The target was an ArsR-family DNA-binding transcriptional regulator from Rhodospirillaceae, or possibly one domain of it: MNVNVDRLHEHTARAAALLKALGNDRRLLILCSLVDGEKTVGELETKVGLGQSALSQHLARLRRDGLVATRRAAQHIHYRLASTDVLAVIETLAALYCPGGAGPDGLMRGGPPEAPGETAPKGGG

The starting binder was a 124-residue nanobody: QVQLVESGGGLVQPGGSLRLSCAASGFTSSLKVVAWFRQAPGKEREGVSWLIIGNGYKTYVDSVKDRFTISRHNANNTVYLQMNMLKPEDTAIYYCAAIAGNGHIYIEEDYNYWGQGTQVTVSS

Predicted complex (target, then binder):
Amino acid sequence: MNVNVDRLHEHTARAAALLKALGNDRRLLILCSLVDGEKTVGELETKVGLGQSALSQHLARLRRDGLVATRRAAQHIHYRLASTDVLAVIETLAALYCPGGAGPDGLMRGGPPEAPGETAPKGGG
Amino acid sequence: QVQLVESGGGLVQPGGSLRLSCAASGFTSSLKVVAWFRQAPGKEREGVSWLIIGNGYKTYVDSVKDRFTISRHNANNTVYLQMNMLKPEDTAIYYCAAIAGNGHIYIEEDYNYWGQGTQVTVSS
């Protein structure tokens, strides 16, 4: 199968920017935490184990890069995944690193280890 | 190319229910997100519900949470919006839209494919 190199050049800057944004273990933890649904800043602090200042800096980076979005509910701001590219990459990483049922964030989940104990609907990704 | 066709709109009384359908055809394996948008008279079009095809994650705008349910029937490439407890404020043209490939899920301009819309009217 021949890859059309000219078409790849049109997308390489976009792909590189995505990979640079994902190339941090804290930001990967945040993104993996959002796979099963939106979360408030407080929920993310607990799930990721970061203080508010550090978390806020990473969220700002992710939002600026279009990888997460905010949604306001009356008294809370919720973060949610916003990029189809991030979803595809996380699914691929899960397949490479966690083929036994733990997600790509097996170290980051904090919940059920390698056992199939989660009942939440987490599609094939 | 992907084509989207909505159906199931109509007139219904407050408190009633409707189920909208969005039938997809063409290169549907490329679809990453299917969403419902609506445009009420005199207002800007707004997102209502989103379904991420890969993992099945669903989300909704607050005003329809617990009343609307988005779902997908894999065998016929159809996405549904079940609308319960309808209110006059839900009156709008409802559009099915989709992202194929890469895109920002919550930016309307990133949606590559759009249906023609189906009218929903909630009135006594």

At the starting site, the binder's CDR3 loop ran along target R80, A82 and T84, where a strand leads into a helix. CDR2 met target D36 to E38 and L87, and framework D62 formed a salt bridge with target R71. Numbering is sequential along each chain, not by an antibody scheme, and all substitutions were in the binder. Every structure and binding outcome here was computed, not measured.

## Candidate 1: Y57A

Binder Y57 lay against target D36 and G37 and hydrogen-bonded to the E38 backbone. Y57A was predicted to make binding weaker. No reliable pose emerged, but the ring's contacts probably helped anchor the starting design.

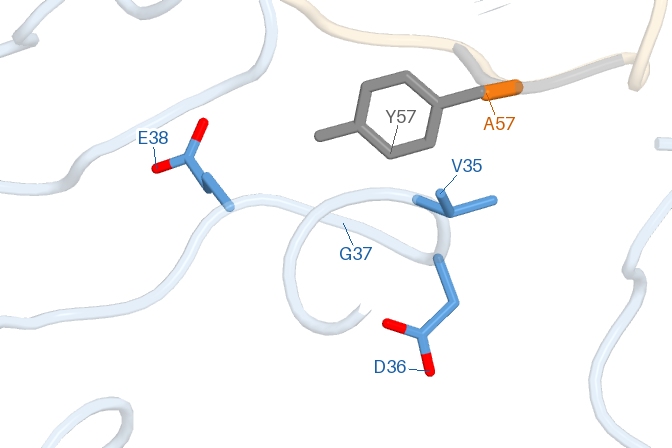
Y57A laid onto the earlier pose beside target V35 to E38, with the old side chain gray, the new one orange and target residues blue. These views use one predicted model apiece and draw its polar contacts as dashes; the description keeps to bonds found in a majority of the models.

## Candidate 2: N102K and H104N

Binder N102 touched target R14, and H104 touched target G66 and A82. The variant's predicted affinity came out behind that of the starting design. Its placement was uncertain. Repulsion between lysine and target R14, or loss of the histidine's packing, could have contributed.

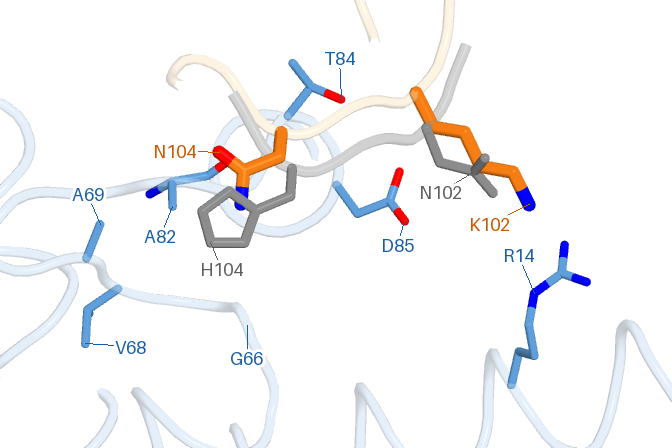
N102K and H104N with target residues including R14, G66 and A82.

## Candidate 3: I99K

Binder I99 only grazed target T84. The binder bearing I99K was modelled to engage the target less tightly than the starting design. The lysine found no stable partner, and binder K32 and G101 lost their contacts with target T84. These losses apparently outweighed new contacts from CDR2 to target L81 and L87.

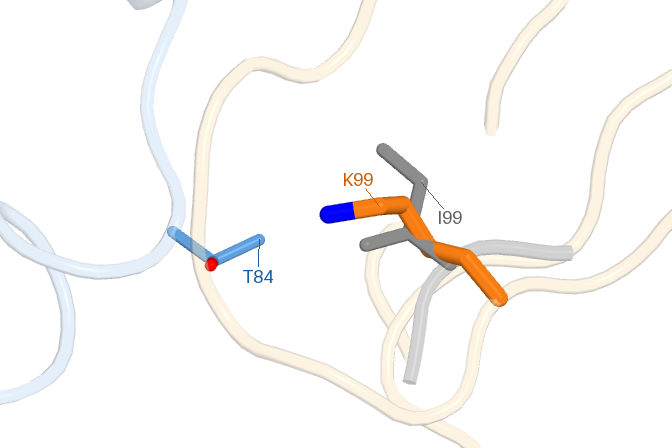
I99K beside target T84.

## Candidate 4: I52P

Binder I52, in CDR2, rested on target L87. I52P made predicted binding stronger and was carried forward. Proline kept that contact, while binder Y57 gained one with target V35. The more rigid backbone may have held CDR2 in a favorable shape.

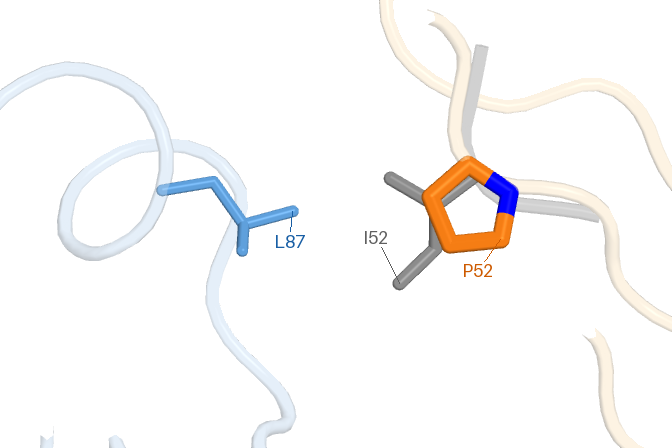
I52P beside target L87.

## Candidate 5: Y57A and Y106W

Binder Y57 now covered target V35 to E38, and Y106 lay on target R80 and A82. Set against the I52P design, the variant's computed affinity came out ahead, and both substitutions were kept.

Binder A57 touched target D36 and made a backbone-to-backbone hydrogen bond with V35. Binder W106 retained the tyrosine's packing and added a hydrogen bond to the target L81 backbone, although binder H104 left target G66. Since Y57A alone had been unfavorable, the tryptophan or the earlier proline probably offset or changed its effect.

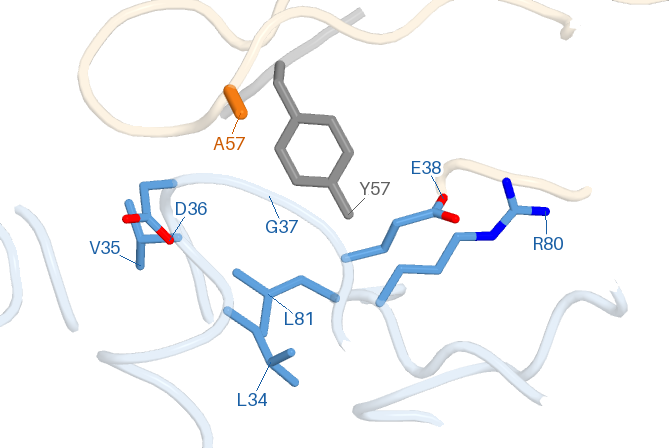
Y57A with target L34 to E38, R80 and L81.

## Candidate 6: N55S and G103S

Binder N55 touched target E91, and the backbone of binder G103 hydrogen-bonded to target T84. With both serines, the binder was predicted to engage far less tightly than the best design so far. Those contacts survived, and S55 added a backbone hydrogen bond to target E91. Binder I105 reached target S83, while binder D62 approached the like-charged target E38. Repulsion may have contributed, but the contacts did not readily explain so large a loss.

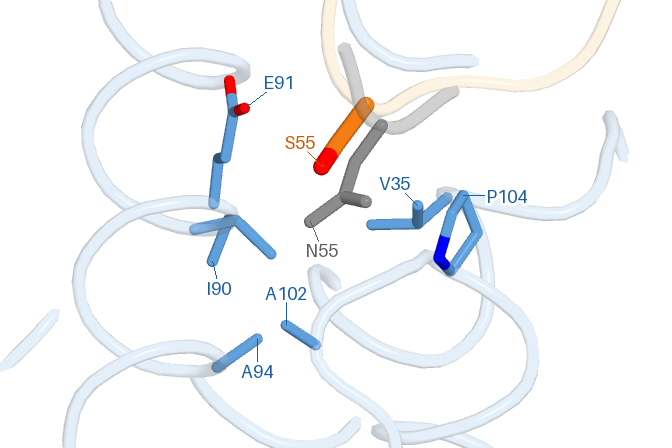
N55S with target residues including V35, I90, E91 and A94.

## Candidate 7: N55F and N102S

Binder N55 lay against target E91, and N102 now touched target D85. Together, N55F and N102S made modelled binding stronger, and both were adopted. Phenylalanine spread across target V35, I90, E91, A94 and G103, while serine hydrogen-bonded to target D85. Binder K65 also no longer sat near the like-charged target R71. Burial of a largely nonpolar patch plausibly helped, though neither substitution was tested alone.

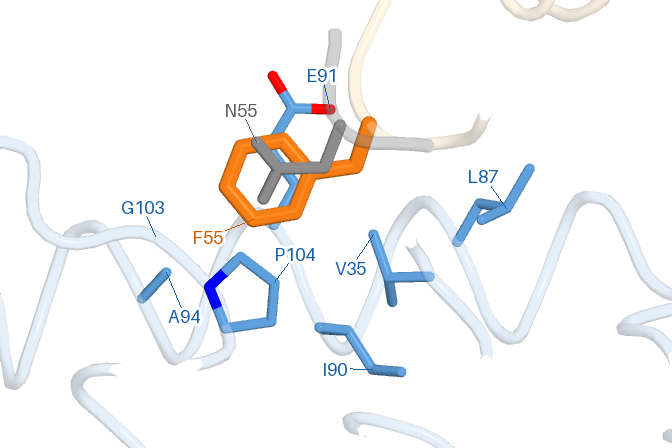
N55F with target residues including V35, I90, E91 and A94.

## Candidate 8: F55T and I105T

Binder F55 covered that patch, while I105 packed against target A82 and paired with its backbone. The variant's predicted affinity fell far behind that of the best design so far. No dependable pose was obtained. Exchanging two hydrophobic side chains for smaller, polar ones probably sacrificed nonpolar burial.

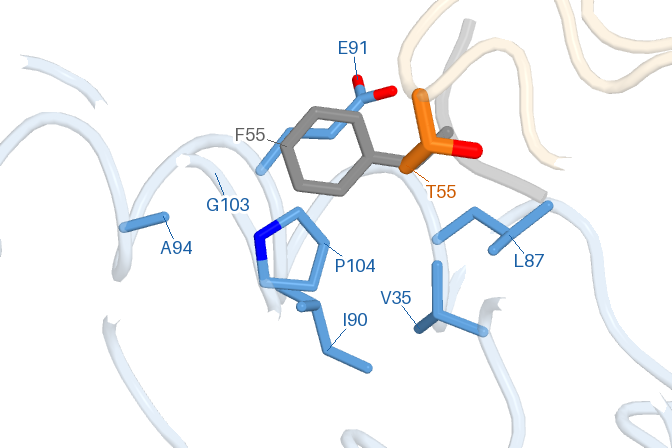
F55T with target residues including V35, I90 and A94.

## Candidate 9: G103L

Binder G103 held target T84 through backbone hydrogen bonds. The binder bearing G103L was predicted to engage far less tightly than the best design so far. It could not be placed with confidence; there may have been no room for leucine at so close an approach.

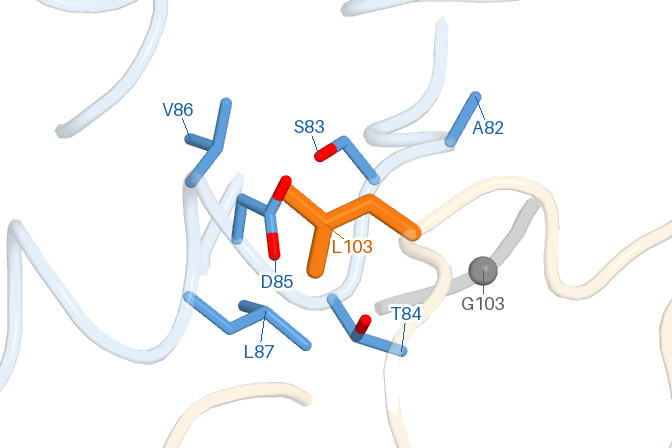
G103L laid onto the earlier pose beside target A82 to L87.

## Candidate 10: G56L and I105V

Binder G56 lightly brushed target V35 and L87, and I105 sat on target A82. G56L with I105V made computed binding much weaker. Leucine packed against target V35 and L87, and valine preserved both interactions with A82, so the contacts left the loss unexplained.

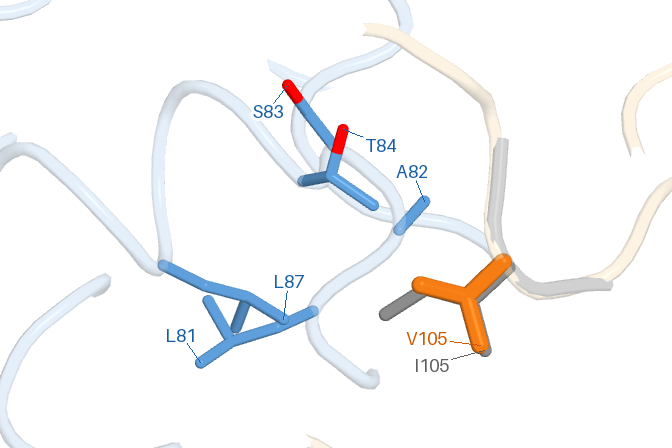
I105V with target L81 to T84 and L87.

## Candidate 11: F55W

Binder F55 contacted target V35, I90, E91, A94 and G103. The predicted affinity of the F55W variant came out about even with that of the best design so far, and phenylalanine was retained. In a shifted pose, tryptophan covered the same helical residues and touched target G111 instead of G103. The patch appeared to accept either aromatic ring.

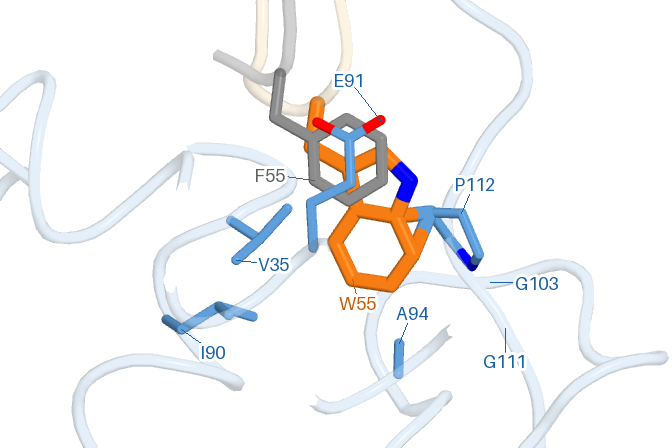
F55W with target residues including V35, I90, A94 and G111.

## Candidate 12: G103T

Binder G103 met target T84 using only its backbone. With G103T, the binder was modelled to engage far less tightly than the best design so far. The hydrogen bonds persisted, but the pose moved and binder I105 gained a contact with target S83. A side chain here may have strained the loop or altered its seating.

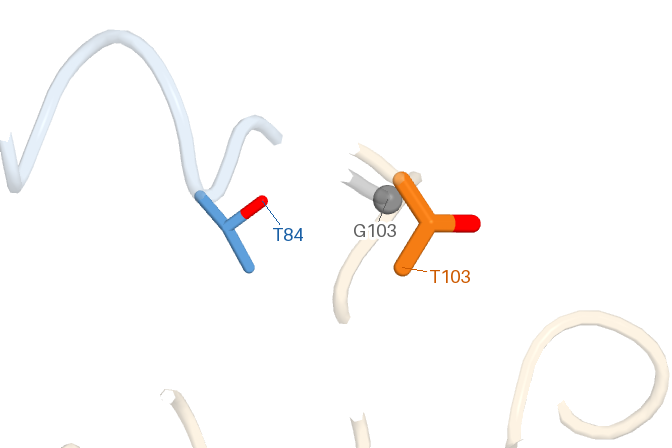
G103T beside target T84.

## Candidate 13: G101N

The backbone of binder G101 hydrogen-bonded to target T84. G101N left predicted binding about the same and was not adopted. Asparagine lost the bond and only skimmed target T84 and D85, suggesting that this bond contributed little.

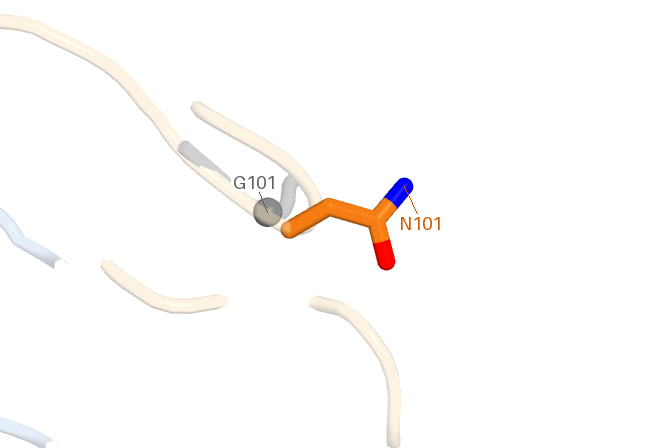
G101N, with no target residue near enough to be drawn.

## Candidate 14: G103H and W106F

Binder G103 bonded to target T84, while W106 lay on target R80 and A82 and bonded to the L81 backbone. The variant's computed affinity came out far behind that of the best design so far. Histidine kept the backbone bonds, and binder I105 again met target S83. Phenylalanine kept the packing but, lacking the indole NH, lost the hydrogen bond. Either change could have hurt, although earlier candidates suggested that replacing the glycine was enough.

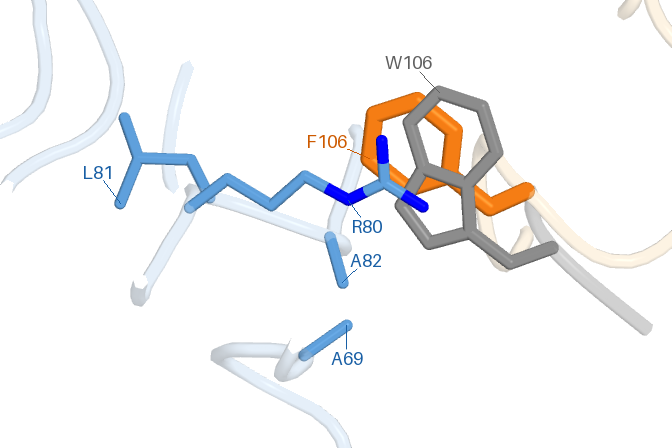
W106F with target A69, R80, L81 and A82.

## Candidate 15: A57L and I105L

Binder A57 paired with the target V35 backbone and touched D36, while binder I105 held target A82. The binder bearing both leucines was predicted to engage less tightly than the best design so far. Binder L57 lost the backbone bond and made only glancing contacts, whereas L105 added target S83, T84 and L87. Binder F55 traded target A94 for L87. Bulk at position 57 may have displaced CDR2, but the effects were not separated.

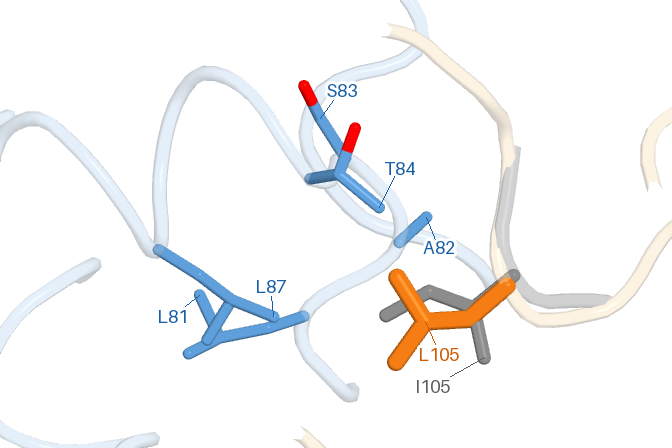
I105L with target L81 to T84 and L87.

## Candidate 16: V33T and G56L

Binder V33, in CDR1, had marginal contact with target T84, as did binder G56 with target V35 and L87. V33T with G56L made predicted binding weaker. Threonine remained peripheral, while the pose shifted and leucine met target D105. Binder F55 and I105 gained target L87, but F55 lost target A94 and binder A57 lost its backbone bond. Both candidates containing G56L fared poorly, hinting that CDR2 needed this glycine, though neither isolated it.

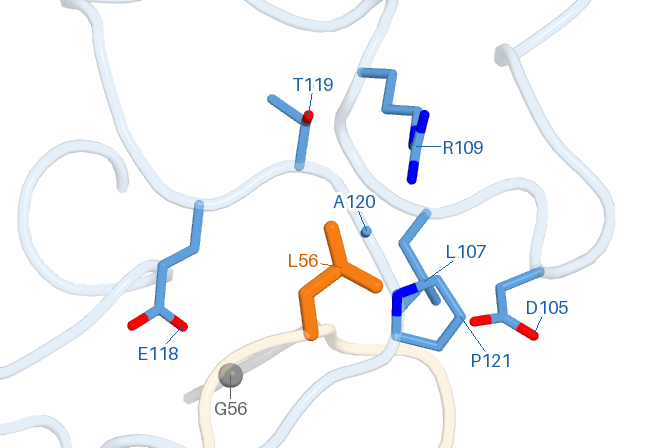
G56L, with the earlier binder laid onto the new pose, near target residues including D105, L107 and R109.

## The resulting design

Candidate 7 was the best overall, carrying I52P, N55F, Y57A, N102S and Y106W: QVQLVESGGGLVQPGGSLRLSCAASGFTSSLKVVAWFRQAPGKEREGVSWLPIGFGAKTYVDSVKDRFTISRHNANNTVYLQMNMLKPEDTAIYYCAAIAGSGHIWIEEDYNYWGQGTQVTVSS

Its interface was modelled with confidence, and its predicted binding was far stronger than that of the starting design.

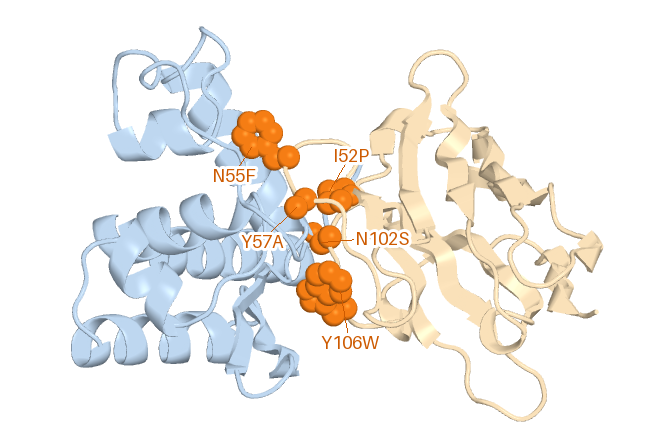
The whole final complex, with the target pale blue, the binder pale orange and the substituted side chains as orange spheres.

The predictions favored a CDR3 whose backbone paired with target A82 and T84 through binder I105 and G103. Glycine at 103 was the clearest preference, since every candidate replacing it fared far worse, including both single substitutions. The best design also placed tryptophan at 106 to pack on target R80 and A82 and bond to L81, and serine at 102 to bond to target D85. It kept the salt bridge from binder D62 to target R71.

In CDR2, the predictions favored proline at 52 against target L87, an aromatic ring at 55 over target V35, I90 and A94, and, in that setting, alanine at 57 beside the target V35 backbone. Of the adopted substitutions, only I52P was shown to help alone. The predictions argued against any side chain at binder 103 and against lysine at 99. On the weaker evidence of paired substitutions, they also disfavored leucine at 56 or 57, small polar residues at 55, and replacement of binder I105.